Student: The target is small ribosomal subunit protein uS19: MGRSSKKGPYIDPKLKKKIDELNRTGERRVIRTWARDCTIFPEMVGHTIAVHDGRRHVPIYITEQMVGHKLGEFAPTRTYRGHGKDAERTTRRR
The starting nanobody, numbered sequentially like the target, is: QVQLVESGGGLVQAGASLRLSCAASGSSSGITIVRMGWYRQAPGKQRELVAAIYSRLDYTNYADSVKGRFTISRDRAKNMVYLQMNSLKPEDTAVYYCNFRYSIGGIGFQSWGQGTQVTVSS

In silico complex, binder last:
Amino acid sequence: MGRSSKKGPYIDPKLKKKIDELNRTGERRVIRTWARDCTIFPEMVGHTIAVHDGRRHVPIYITEQMVGHKLGEFAPTRTYRGHGKDAERTTRRR
Amino acid sequence: QVQLVESGGGLVQAGASLRLSCAASGSSSGITIVRMGWYRQAPGKQRELVAAIYSRLDYTNYADSVKGRFTISRDRAKNMVYLQMNSLKPEDTAVYYCNFRYSIGGIGFQSWGQGTQVTVSS
């Protein structure tokens, strides 16, 4: 019994604090994070977030269509053999 | 890139209303606007967010100090953003700046206007 089916999406507190501060001041900087399990929330839209994939931080431009997904979905680890999947293709679907 | 021009500022008495407008222009093929917002900077203070609107999510965000008094809106066809400011207070005195976040070819950019002065006398 243990885990909570009542938990909402995970929001990394350090990343949220950084996003909120940048949004408050209007600064834009590439934000590096290891929080692959963080859910993308609306205030992230328009930021570039560099997400660690196990080797390096991969820069990902956050679009509205990504909201609700997890950051790690856009920085796959080396076990994924996909072709044609990338953040650029996702942003072009608009 | 995108150029922004604000208008609608002025000197008003406390309790009055103003409506700010921001017009976006520029060579624009392949530009996707994702966030539009208003910031303000009072003398000797850091610039702060007043209100933002996200282009497709119908999501707005307001500074606590302006909630219930200010309303951000947009005209999608004209790439205009507006700030309706009601029940103005002397502490709302600042230069107000329009800010757009957008992408070209999946690369993110932002633009700032030159600002419009709002002065609220008591």
All structures and binding effects here come from computation, not measurement.

The first design swaps R56Q, G106T and Q110K. In CDR2, R56 touches target E64 and Q65. In CDR3, G106 grazes target Y61, while Q110 hydrogen-bonds to target G26's backbone and rests against R28. Would these swaps likely compromise the binder's hold?

Tutor: Yes, they likely would, so the start remains the baseline. Q56 keeps E64 but loses Q65, and T106 still only grazes Y61. K110 gives up the G26 bond, and its positive charge may sit poorly beside R28.

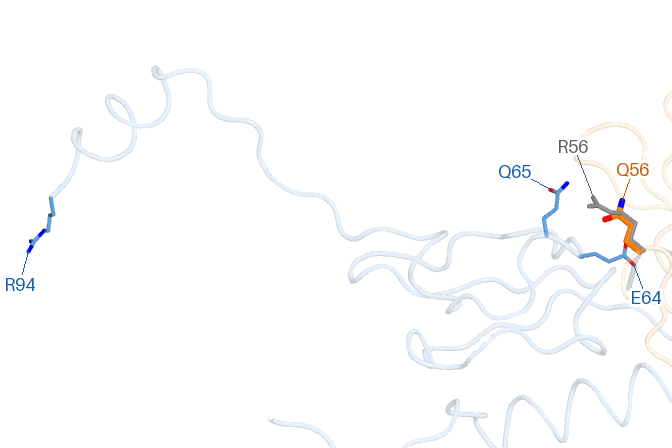
R56Q near target E64, Q65 and R94, with the old side chain gray, the new one orange and target residues blue. The close-ups each come from a single predicted structure, whose polar contacts are dashed; the description keeps to bonds found in a majority of the models.

Student: Next come L57G and Y102V. L57 lies against target P42 and E64, bonding to E64 through its backbone, and Y102 brushes target Y61. Weaker or stronger?

Tutor: Neither, by prediction, and the baseline stays. G57 loses steady contact, but V102 gains a backbone bond to Y61, and binder R56 and R101 add bonds. The gains may offset the loss.

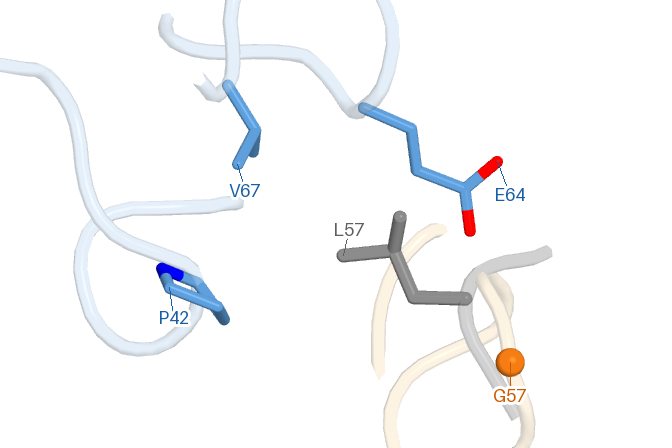
L57G near target P42, E64 and V67.

Student: Y59, in CDR2, sits on target P42 and E43, hydrogen-bonding to E43. R101, in CDR3, bonds to target N23 and H47 and lies against G46. How would you describe the impact of Y59H with R101L?

Tutor: Positive, most likely, and this becomes the baseline. H59 keeps the tyrosine's contacts, while L101 only skims target R28, V45 and G46. Binder R35 now bonds to N23, and binder N61 to E43. Removing a positive charge near R28 may help, though the two swaps aren't separated here.

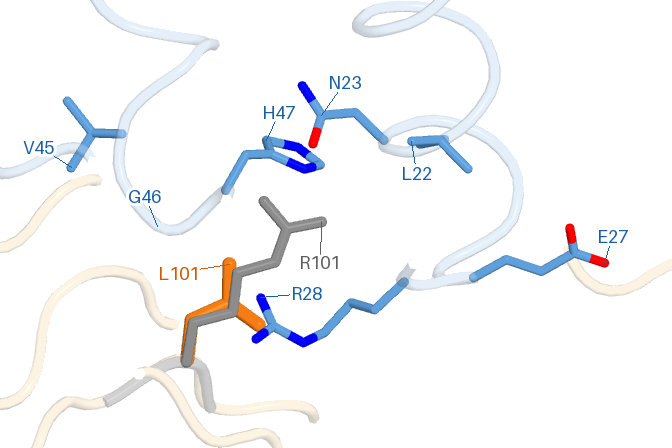
R101L among target L22, N23, E27, R28, V45, G46 and H47.

Student: Y102 brushes target Y61, and G108, also in CDR3, bonds through its backbone to target R28. True or false: Y102R with G108S would outperform the baseline.

Tutor: False, it is predicted to underperform. R102 finds no steady partner. S108 bonds to R28 and target G46 and touches Y61, but binder N61 loses E43 and binder Y39 slips off target T25. Those losses may outweigh the new bonds.

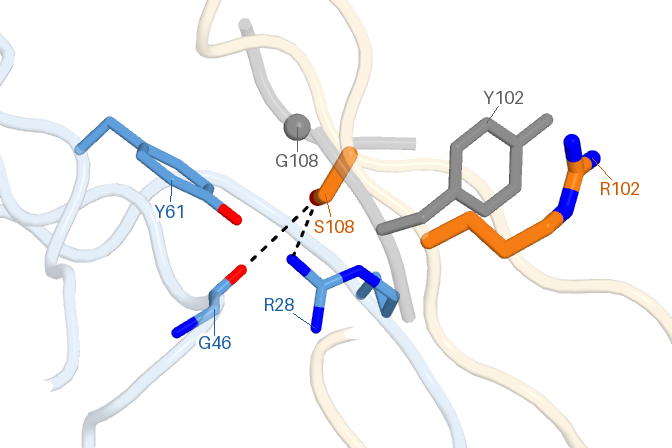
G108S and Y102R with target R28, G46 and Y61.

Student: Statement: G108P alone, replacing that glycine bonded to target R28, would impair recognition. True?

Tutor: True, the predicted recognition suffers. Proline leans on target Y61, but the R28 bond goes, as do binder Q110's bond to G26 and binder N61's to E43. Proline lacks a backbone NH and restricts the loop, which may cost those bonds in this setting.

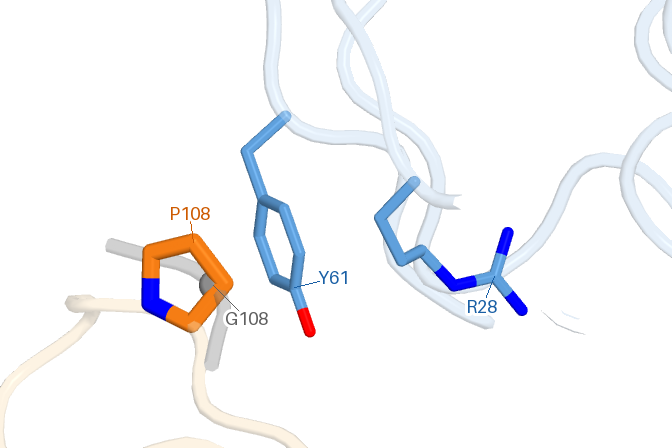
G108P with target R28 and Y61.

Student: S55, in CDR2, makes a backbone bond to target E64, and F109, in CDR3, just reaches target R28. Would S55R with F109I likely compromise the hold?

Tutor: Yes, it would probably loosen. R55 forms a salt bridge with E64 in place of the backbone bond, I109 has no steady contact, and binder N61 again loses E43. An exposed salt bridge may repay little, since both charges are already comfortable in water.

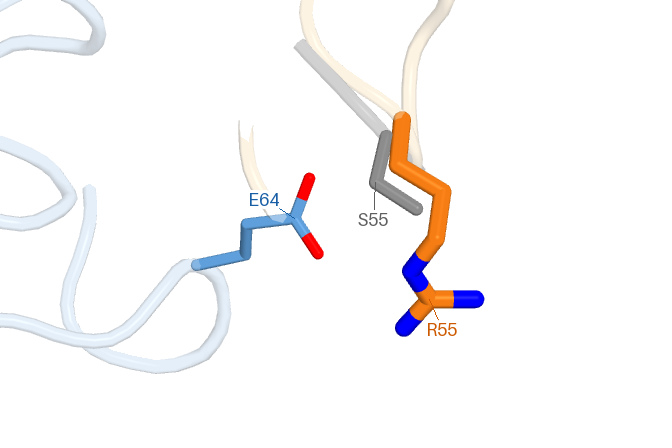
S55R beside target E64.

Student: Now S55H, R56Y and G108P together. S55 and R56 both make backbone bonds to target E64, and G108 makes one to target R28. Weaker or stronger?

Tutor: Stronger, as modelled, so all three enter the baseline. H55 bonds to E64 and rests on it. Y56 keeps the backbone bond and spreads over target P42, E64 and V67, although binder L57 loses its P42 contact and E64 bond. P108 meets target Y61. Since G108P alone hurt, the gain plausibly comes from the two rings covering this partly nonpolar patch.

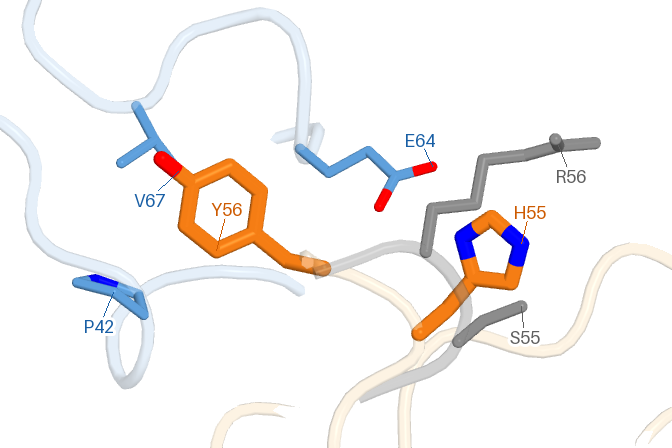
R56Y and S55H with target P42, E64 and V67.

Student: Y56 covers that patch, H59 holds target P42 and E43, and P108 touches target Y61. What impact would Y56T, H59D and P108I have on binding?

Tutor: Strongly negative, most likely. No reliable bound arrangement emerges, so the new contacts are unknown. Threonine is probably too short for the patch, and aspartate would put a negative charge beside E43.

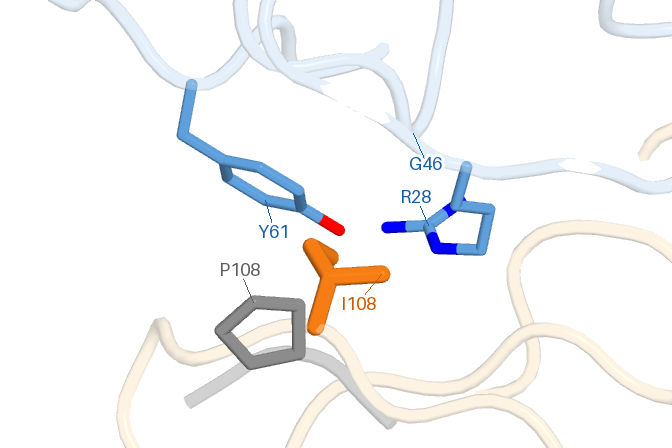
P108I overlaid on the baseline's pose, near target R28, G46 and Y61.

Student: V34, in CDR1, touches target V45; Y54, in CDR2, lies on target P42 and E43; and P108 meets target Y61. True or false: V34G, Y54K and P108T would beat the baseline.

Tutor: False, the design is expected to fall far behind, and its position on the target is uncertain. All three swaps remove nonpolar or aromatic surface, which may be what seats the loops.

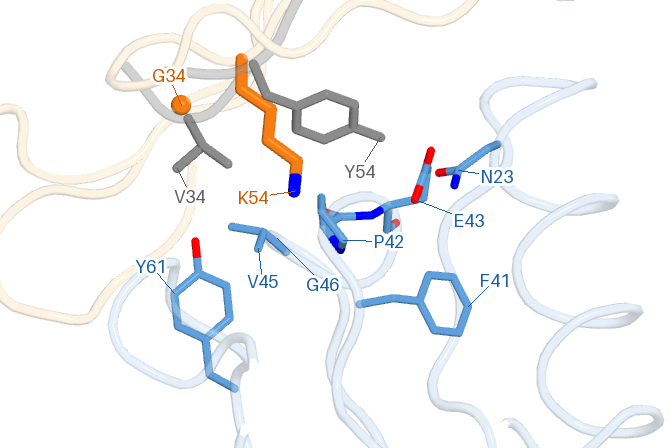
Y54K and V34G overlaid on the baseline's pose, near target N23, F41, P42, E43, V45, G46 and Y61.

Student: R35, in CDR1, bonds to target N23, while Y54 and Y56 share target P42 and reach E43 and E64, respectively. Statement: R35L, Y54D and Y56I would impair recognition. True?

Tutor: True, and severely, in the prediction. Again no dependable complex appears. Leucine cannot make the N23 bond, both rings are gone, and D54 may repel E43, but the blame cannot be divided.

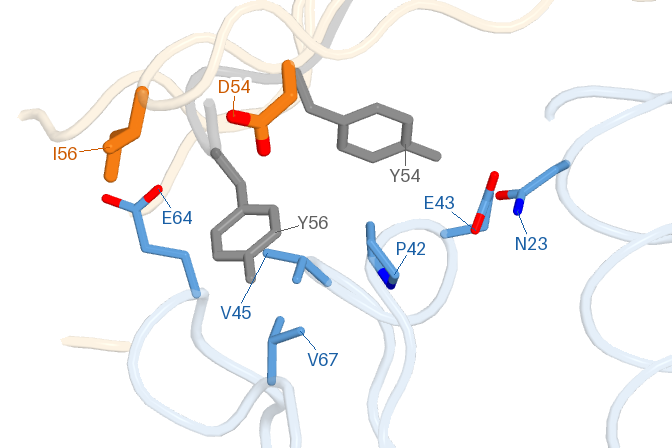
Y54D and Y56I overlaid on the baseline's pose, near target N23, P42, E43, V45, E64 and V67.

Student: Would V34T, Y54I and H55R likely compromise the hold? V34 touches target V45, Y54 covers target P42 and E43, and H55 bonds to target E64.

Tutor: Yes, likely by a lot. T34 turns to bond with target Y61, I54 touches P42 and V45, and R55 finds no steady partner. The unchanged Y56 loses P42, V67 and its E64 bond, suggesting that it depends on its neighbours for placement.

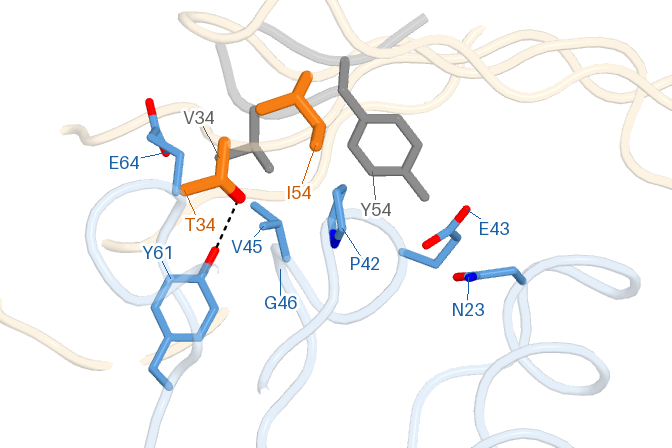
Y54I and V34T with target N23, P42, E43, V45, G46, Y61 and E64.

Student: R35 bonds to target N23, Y56 spans target P42, E64 and V67, and P108 rests on target Y61. Weaker or stronger with R35K, Y56M and P108R?

Tutor: Much weaker, by prediction. K35 hardly reaches N23, M56 keeps only E64, and binder H55 lets go of E64. R108 still touches Y61 but brings its positive charge close to target R28. Lost coverage and repulsion probably both contribute.

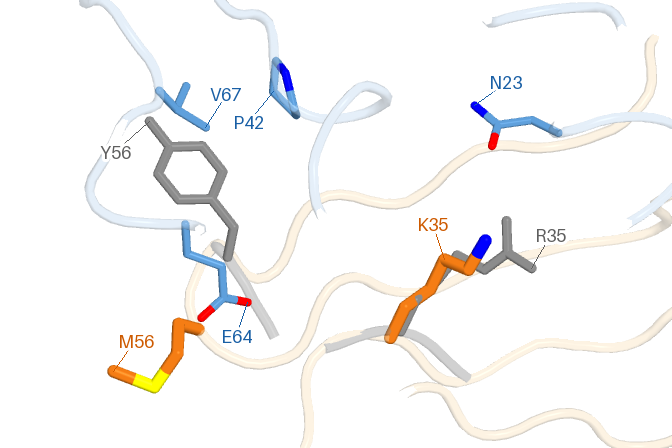
Y56M and R35K with target N23, P42, E64 and V67.

Student: Y54 lies on target P42 and E43, and L101 now rests against target R28. How would you describe the impact of Y54W with L101T?

Tutor: Negative, most likely. W54 bonds to the backbones of target P42 and V45, but binder H55 loses E64 and Y56 loses P42. T101 has no steady contact. The larger ring may gain its bonds at its neighbours' expense.

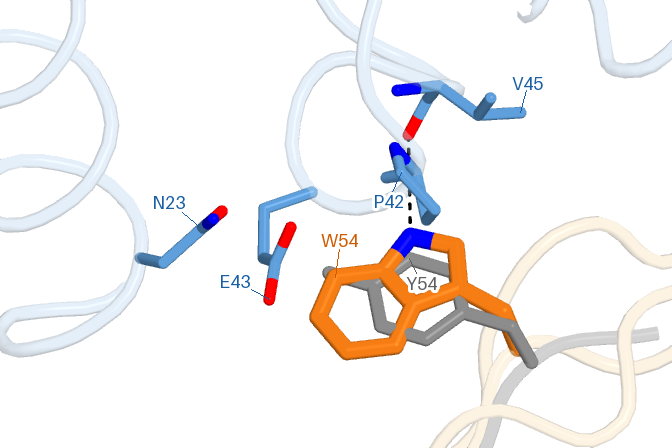
Y54W with target N23, P42, E43 and V45.

Student: L101R alone restores the original arginine in place of the leucine against target R28. True or false: it would outperform the baseline.

Tutor: False, its computed binding is far poorer. R101 regains its bonds to target N23 and H47, yet over in CDR2, H55 loses E64 and Y56 loses P42. Accommodating the long, charged side chain may shift the whole binder. This single swap supports leucine here, despite its fewer bonds.

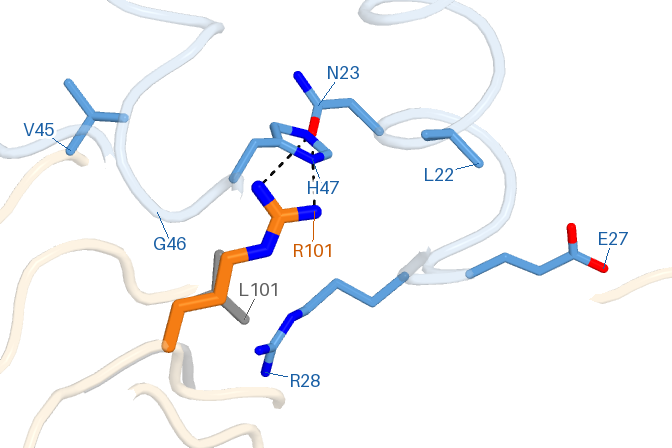
L101R among target L22, N23, E27, R28, V45, G46 and H47.

Student: H55 bonds to target E64, Y56 spans target P42, E64 and V67, and L101 touches target R28. Statement: H55Y, Y56G and L101F would impair recognition. True?

Tutor: True, recognition is predicted to decline. Y55 only skims E64, and G56 keeps just the backbone bond. F101 touches R28 and target G46, and binder L57 settles onto P42 and E64, but that apparently doesn't replace the missing ring at 56.

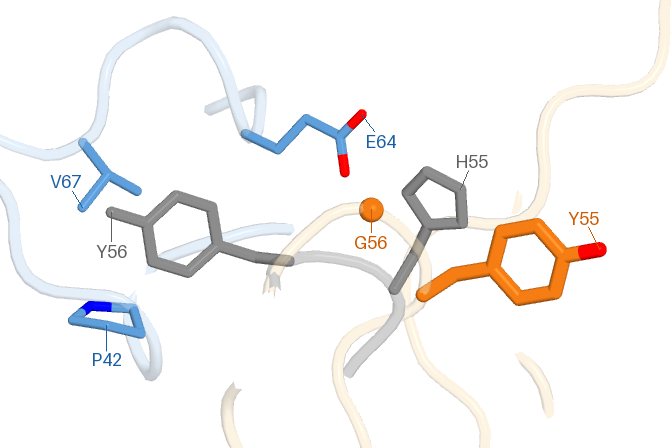
Y56G and H55Y with target P42, E64 and V67.

Student: H55S, Y56R and H59Y restore the starting CDR2. H55 and Y56 grip target E64, Y56 also covers P42 and V67, and H59 bonds to target E43. Would this likely compromise the hold?

Tutor: Yes, probably severely. Y59 makes the same contacts as histidine, but S55 scarcely meets E64, and R56 touches E64 and target Q65 without a bond. That points toward 55 and 56, though it doesn't isolate them.

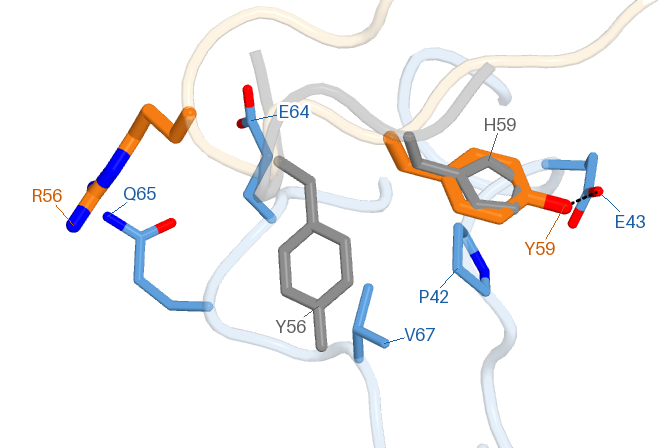
Y56R and H59Y with target P42, E43, E64, Q65 and V67.

Student: With H55 on target E64, Y56 across target P42, E64 and V67, and L101 on target R28, consider H55P, Y56F and L101F. Weaker or stronger?

Tutor: Far weaker, as modelled. P55 makes no steady contact, F56 touches only E64, and F101 lies against target G46 and H47. Proline may distort the loop, so this doesn't show that the tyrosine's hydroxyl is essential.

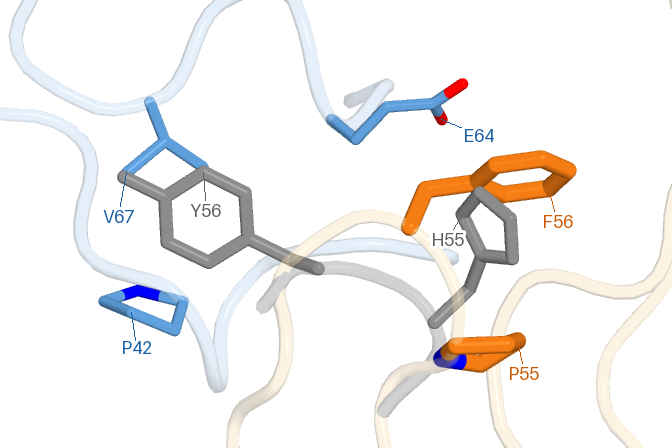
Y56F and H55P with target P42, E64 and V67.

Student: F109 has no steady target contact in this baseline. How would you describe the impact of F109I alone?

Tutor: Positive, most likely, and it is kept. I109 has no steady contact either, though binder L101 now also touches target G46. The contacts don't really explain the gain; CDR3 may simply settle differently. The same swap lost when paired with S55R on an earlier baseline, so its partner or its setting may have mattered.

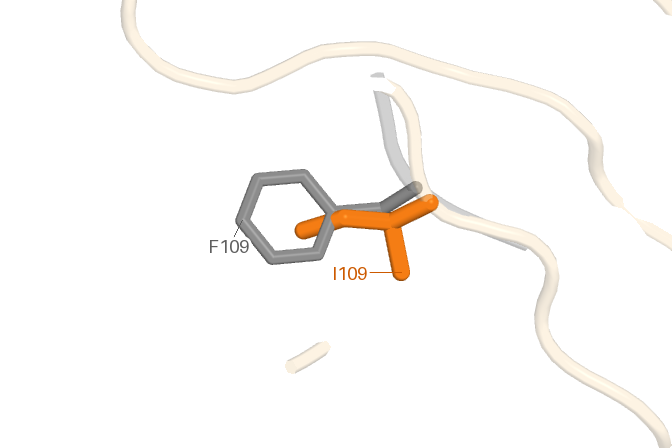
F109I, with no target residue close enough to be drawn.

Student: Which design is best overall, and what does this target want?

Tutor: That last one, carrying S55H, R56Y, Y59H, R101L, G108P and F109I, is predicted to bind far better than the start: QVQLVESGGGLVQAGASLRLSCAASGSSSGITIVRMGWYRQAPGKQRELVAAIYHYLDHTNYADSVKGRFTISRDRAKNMVYLQMNSLKPEDTAVYYCNFLYSIGGIPIQSWGQGTQVTVSS

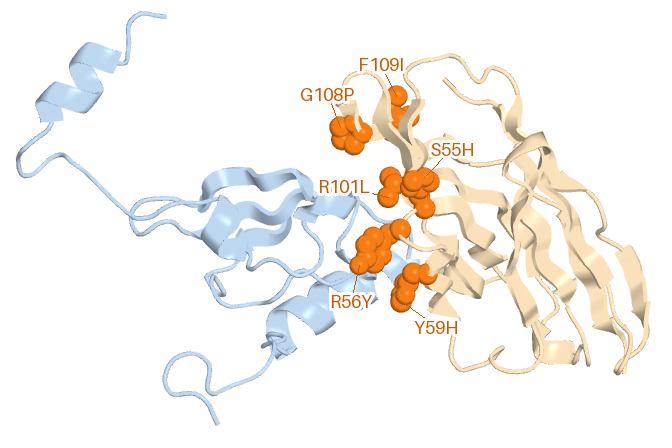
The final complex, with the target pale blue, the binder pale orange and side chains that differ from the start as orange spheres.

Tutor: The predictions favor rings in CDR2: Y54 against target E43, H55 bonded to E64, Y56 across P42, E64 and V67, and H59 on P42 and E43. Every design replacing Y54, H55 or Y56 fared worse, though always with other swaps alongside.

In CDR3, they favor nonpolar leucine at 101 against target R28 and G46, isoleucine at 109, and glutamine at 110 bonded to G26. Proline at 108 meets target Y61, but appears in a winning design only with H55 and Y56. In CDR1, V34 covers target V45 and R35 bonds to N23. Framework residues Y39, R47, L49 and W112 hold the target's N23 to G26 stretch and were never varied.

The predictions argue against arginine at 101 and, less directly, against other positive charges near target R28, acidic residues near E43, and arginine at 55 or 56 facing E64. Above all, they disfavor swaps that add a local bond while unseating the CDR2 rings.